The target is a PH domain-containing protein from Tylenchina.

Target sequence: MLANAQSLVSLINDKSYDKTIAGKLYVLQDDRWKETYAVLKANLLFFFESESQLNVPIFLLIIEDCTIELSDDNETGKQFSFLIRFKTTKRIFQIAAENFESMGNWISYLTVCSIDYMSATKQMLQDEIKRDLTVTET

Starting binder sequence: DKRTIEIELSKVSITITVDKETKTVTIRVTRFEDGKETTETYRFEDLNFDEITEFLKKMGNISKTVIKIVLALVKLLMQ

A model of the two together, with the target as the first chain:
């Protein structure tokens, strides 16, 4: 259900659908802090240019096999900063929240979904396998 | 007018660039295995979702769900 462009946009914008967390985050890009609007759905972390532009994300992080770590404010130059580290690719995304409470909420949600990503992925694959057992194509 | 989306996964990074003026889609896949980084880039001048799907399947470590997300994003960027 997530492969359709309209389905993806509808999922992001549907307030009746269970969102995990959404709000303003700053992302360090090209040595500058860029204000974005972030939306976490399951283990999909979408970043949008602004809250008024929720139709096309500027980038997407699939939260799996990664760690969520506090950042050193002296190193990043911004308060309430944390990072997402992808273990295999070694990519690091420096992020900052608006305040301490927001940072805590984001870290909590991201840490939980990074632990649960295998369960969610496994369930989607099991659903597809059940369908494929009734159709044998090679 | 070029639009770019980067998708980061556990073992793969996917970059989608759409040039609406030329109607060209460029997909760059960077794979990280055993400390080695390899990059494959494909330029689609005539939009063909089956070609994009087959390219992504060949890269490995990209689930059917992620492929569907990539196709959806290409459609969104082409709008």

None of these binders has been made or tested; the structures and binding effects are all predictions.

Following I7Y+T65V+I69V, the binder is predicted to bind far less tightly than the starting design. Originally, I7 on its first strand lies against target L60 and I62, while on its second helix I69 meets target L44 and T65 has no steady partner. The variant cannot be placed reliably. Tyrosine may be too bulky for that aliphatic patch, but the three effects cannot be separated.

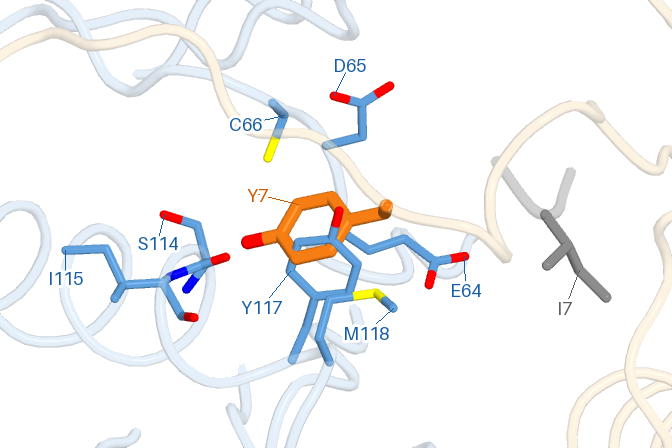
I7Y overlaid on the earlier pose, with the old side chain gray, the new one orange, and target residues including E64, Y117 and M118 blue. In every panel, a dashed line is a polar contact in that particular model; the text follows the consensus of the predictions, so the two can differ.

In the I7L+K75R variant, the predicted hold on the target is weaker. Binder K75 has no stable contact to lose, so I suspect that target L60 and I62 prefer isoleucine's shape to leucine's, although there is no dependable pose to check.

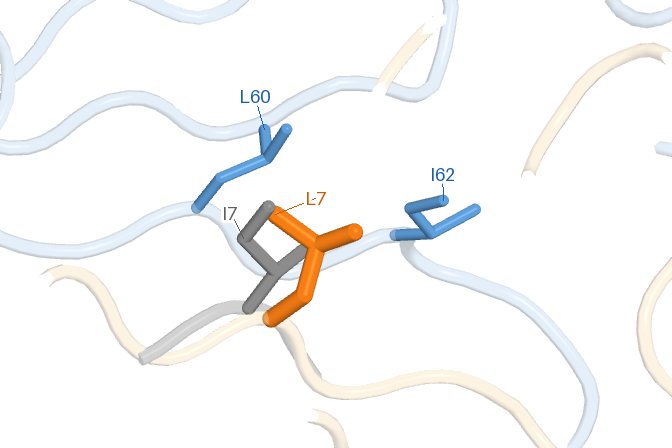
I7L with target L60 and I62.

After E8D+S10A, the binder shows a predicted gain in affinity and becomes the current lead. Like the glutamate, D8 pairs its backbone with target L60 and I62 and forms a salt bridge with R91, though it no longer packs against that arginine. A10 stays against target E64 and D65 and adds a backbone hydrogen bond to E64, while binder T65 reaches target L125. The smaller side chains may let the strand settle closer; either could be responsible.

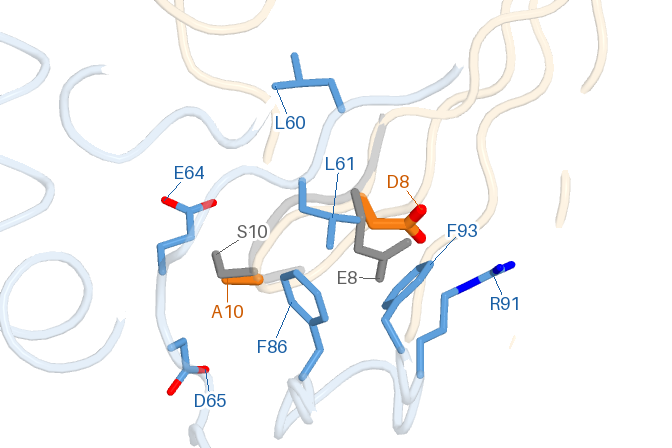
E8D+S10A with target L60, E64, D65 and R91.

Following I5M+E6K+F32L, binding is expected to be much weaker than in the current lead. There, binder I5 touches target P57, F32 touches target T88, and E6 forms a salt bridge with target R91. Lysine would put like charges together, a plausible penalty, but the variant's position is uncertain.

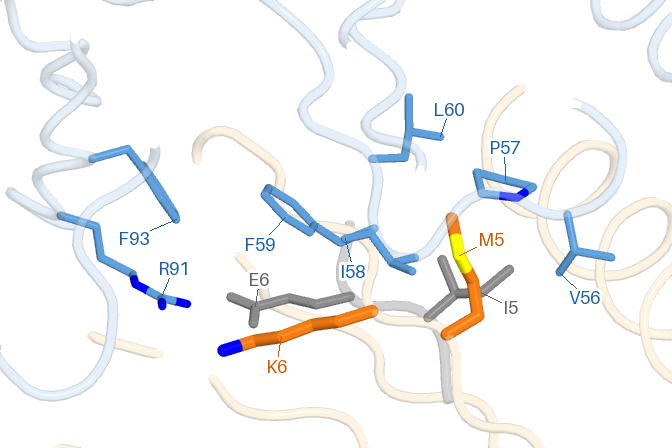
I5M+E6K with target P57, F59, L60 and R91.

In the I5F+K75Y+Q79F variant, the modelled hold is far weaker. Aromatic rings replace the binder's I5 against target P57, its K75, which hydrogen-bonds to the backbone of target A3, and its Q79, which grazes target A5. Crowding is possible, though no reliable complex emerges to show it.

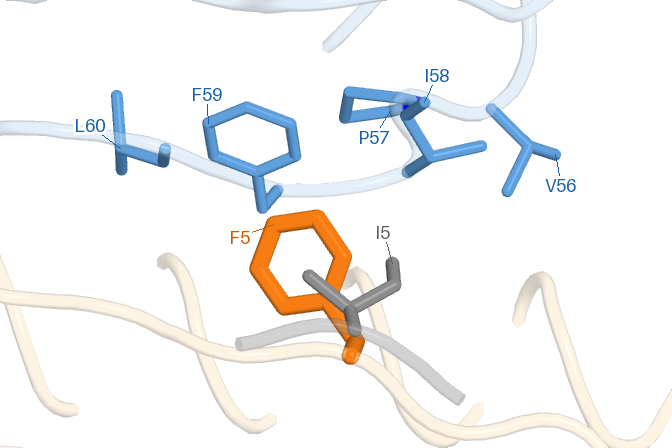
I5F with target V56 through L60.

After L9V+V12D, the binder shows a large predicted loss in affinity. Valine keeps the leucine's contacts with target I62 and E64, and position 12 still only brushes target T89. However, the bond from binder A10 to target E64 disappears, as does the packing of binder T65 on target L125, suggesting that the binder sits less snugly.

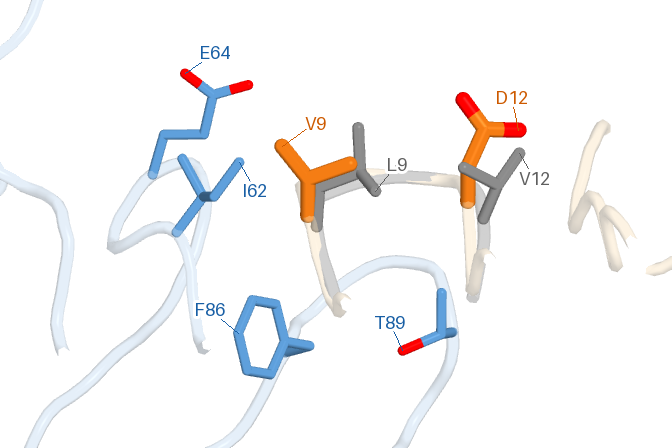
L9V+V12D with target I62, E64, F86 and T89.

Following I5L+T17R+A72I, the binder is predicted to bind more tightly, and all three substitutions pass into the current lead. Where I5 meets only target P57, L5 also reaches I58 and F59. I72 offers a larger hydrophobic side chain to the same target L8, and R17 makes no steady contact. Binder E6 and D8 now touch target F59, and L9 gains a backbone hydrogen bond to target R91. In exchange, E6 loses its salt bridge, D8 leaves target F86, and K11 leaves target T88. Better hydrophobic packing probably outweighs those losses, though no substitution is isolated.

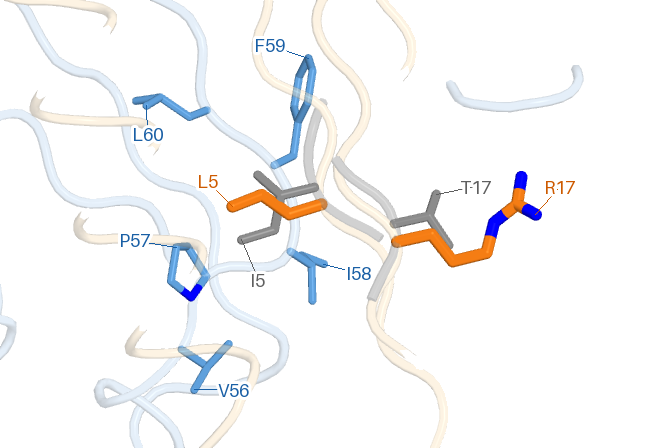
I5L+T17R, shown with target P57, I58 and F59.

In the I7V+K11R variant, the computed hold is far weaker than in the new lead. V7 still meets target L60 and I62, and position 11 shifts from target T89 to T88. Binder L5 loses target I58, and E6 and D8 lose target F59, although the E6 salt bridge returns. Valine may underfill its site, but the arginine could also contribute.

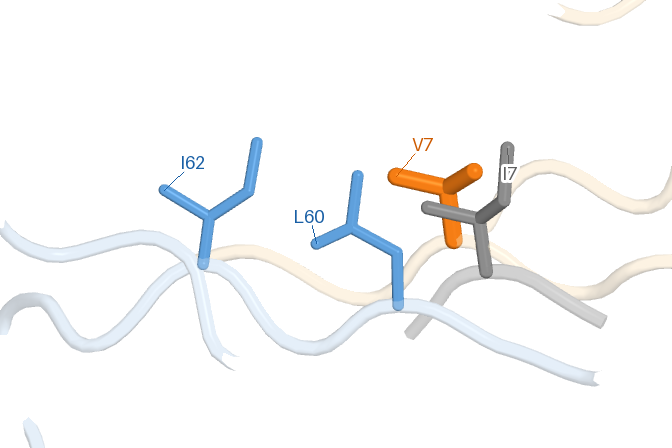
I7V with target L60 and I62.

After D8Q+D46R, predicted affinity falls steeply. Binder position 46 has no steady contact in either form, which points toward position 8. Glutamine keeps the backbone pairing and hydrogen-bonds to target T89 and R91, but being neutral it cannot keep the salt bridge. The strand also loses its contacts from L5 to target I58, E6 to target F59, and L9 to target R91.

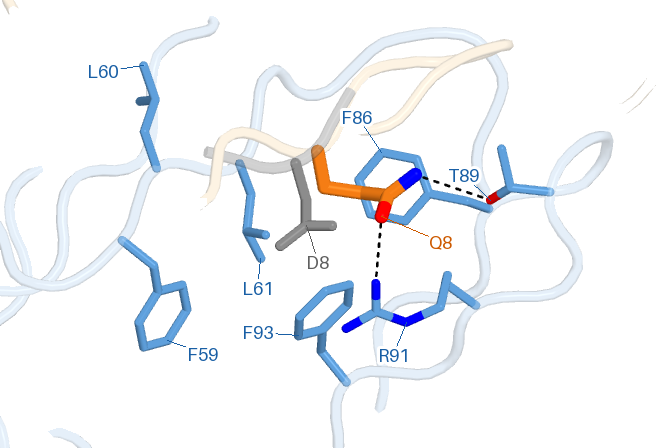
D8Q with target F59, T89, R91 and F93.

Following M78L+Q79N, the binder is expected to bind about as tightly as the current lead, which stays unchanged. Position 78 engages nothing consistently before or after. Binder positions 76 and 79 lose touch with target A5, while A10 picks up target D65. The binder's C-terminal tip seems to matter little.

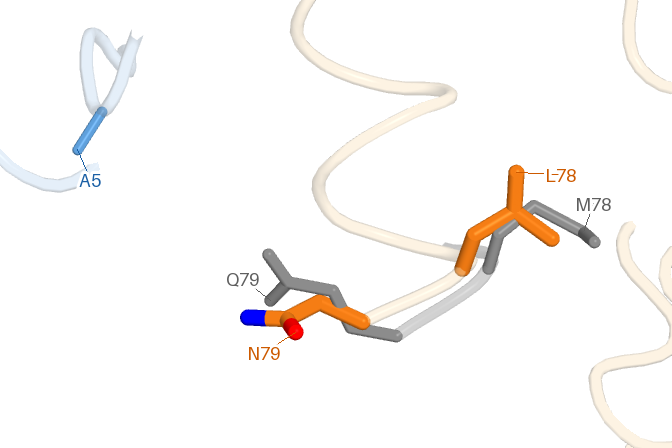
M78L+Q79N with target A5.

In the D8Q+F32H+K75Q variant, the predicted hold is much weaker. Q8 again trades the salt bridge for hydrogen bonds, with the same losses along the strand. Binder F32 rests on target T89 and R91, whereas histidine keeps only T89. Position 75 merely skims the target's N-terminus either way.

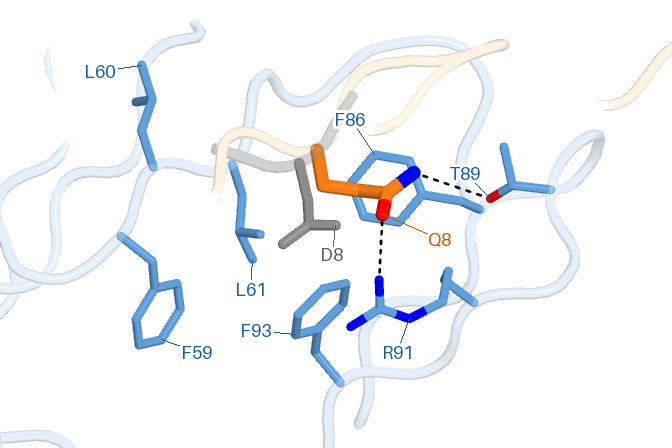
D8Q with target L61, F86, T89 and R91.

After I7V+D8Q, the binder shows a large computed loss in affinity. V7 retains target L60 and I62, while Q8 lacks the charge pairing with target R91. Binder E6 recovers its own salt bridge to that arginine, but apparently cannot compensate.

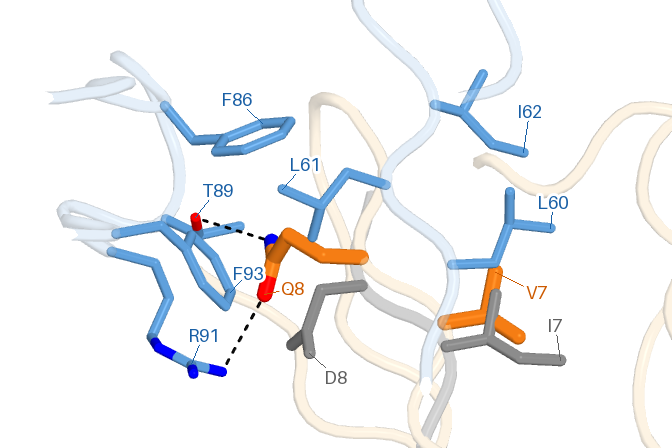
I7V+D8Q with target L60, I62 and R91.

Following D8Q+K75Q, binding is predicted to be far weaker. Binder position 75 goes from grazing target N4 to grazing A3 and N4, hardly a change. Q8 repeats its altered contacts with F32 retained, so that pattern does not depend on the histidine.

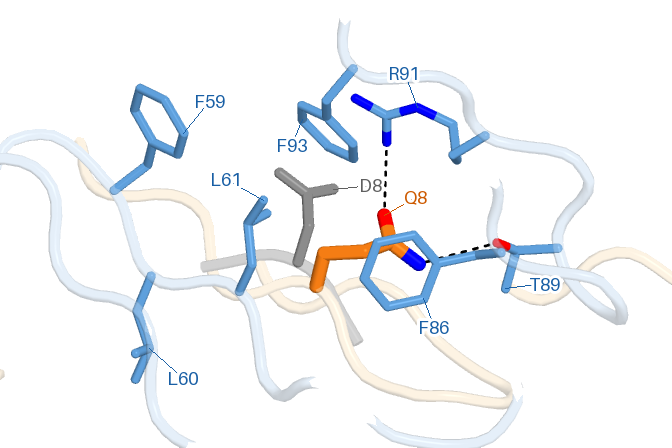
D8Q with target L60, T89 and R91.

In the D8Q+F32H+I69L variant, the modelled hold is much weaker. Binder L69 keeps target L44 but exchanges L125 for L60. Target R91 again loses its contacts with binder positions 9 and 32 and its salt bridge to position 8, so this round says little about leucine itself.

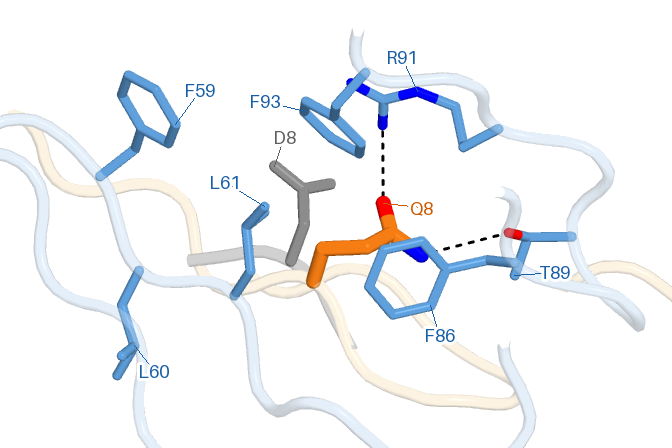
D8Q with target F59, F86 and R91.

After F32Y+L71A+I72Q, predicted affinity drops sharply. Binder I72 packs against target L8, whereas glutamine only brushes target N4 and S7. Y32 trades target R91 for T88, position 71 still has no steady partner, and binder L5 slips off target I58 and F59. Putting a polar group at a hydrophobic helix contact is a likely contributor.

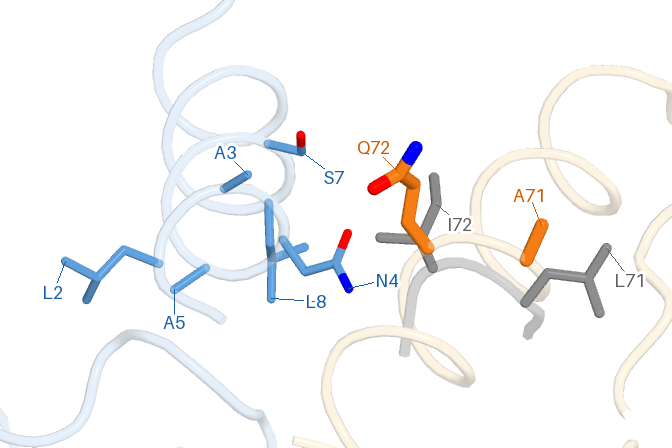
L71A+I72Q with target N4, S7 and L8.

Following L5Q+F32D+L71N, the binder is expected to bind far less tightly. L5 had covered target P57 through F59, and F32 target T89 and R91. Polar replacements would plausibly spoil that packing, and changing binder L71 might disturb the fold, but the variant has no trustworthy pose.

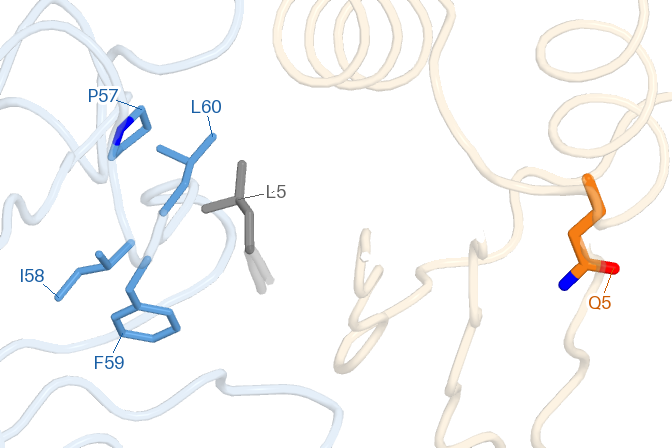
L5Q overlaid on the earlier pose, with target P57 through L60.

In the L9F+K68P+L76F variant, the predicted hold is far weaker. In the current lead, these positions meet target I62, I129 and A5, respectively. Proline tends to break helices and the rings need more room, but with the variant's placement unresolved, both explanations are conjecture.

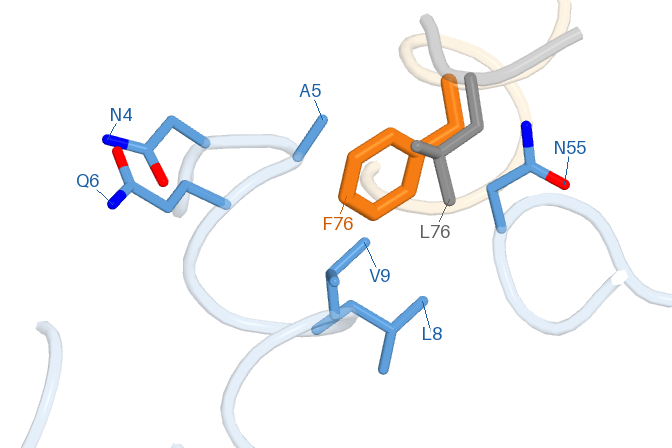
L76F overlaid on the earlier pose, with target A5, L8 and V9.

After E6T+K11R+F32H, the binder shows a large predicted loss in affinity. T6 keeps the backbone bond to target L60, R11 moves from target T89 to T88, and H32 lets go of target R91. Binder positions 5, 6 and 8 all lose target F59, suggesting that strand pairing needs side-chain packing to support it.

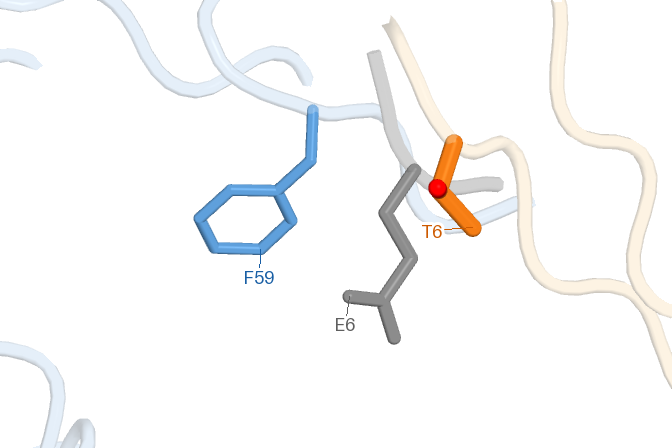
E6T with target F59.

The best design overall carries I5L+E8D+S10A+T17R+A72I. It is predicted to bind far better than the start, with a confidently modelled interface.

Final binder sequence: DKRTLEIDLAKVSITIRVDKETKTVTIRVTRFEDGKETTETYRFEDLNFDEITEFLKKMGNISKTVIKIVLILVKLLMQ

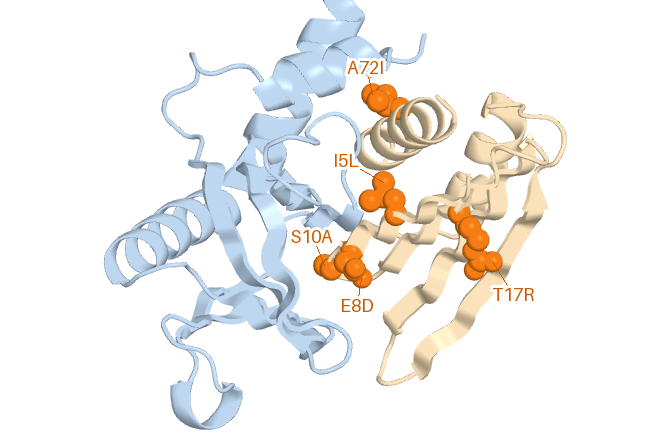
The final complex, with the target pale blue, the binder pale orange, and side chains that differ from the start as orange spheres.

The predictions favor a binder whose first strand pairs with target L60 and I62 through the backbone at positions 6 and 8. They favor leucine at 5 across target P57 to F59, glutamate at 6, isoleucine at 7, leucine at 9 and a small alanine at 10 beside target E64. Position 8 does best as aspartate facing target R91; every variant with glutamine there fares far worse, although that substitution never appears alone. Binder F32 covers target T89 and R91, while the second helix supplies aliphatic side chains, notably I69 against target L44 and L125, and I72 and L73 against target L8.

Because the substitutions come in groups, the warnings are inferences: avoid removing the negative charge at binder positions 6 or 8, reshaping 7 or 9, making 5, 32 or 72 polar, adding aromatic bulk at aliphatic contacts, or putting proline in the helix.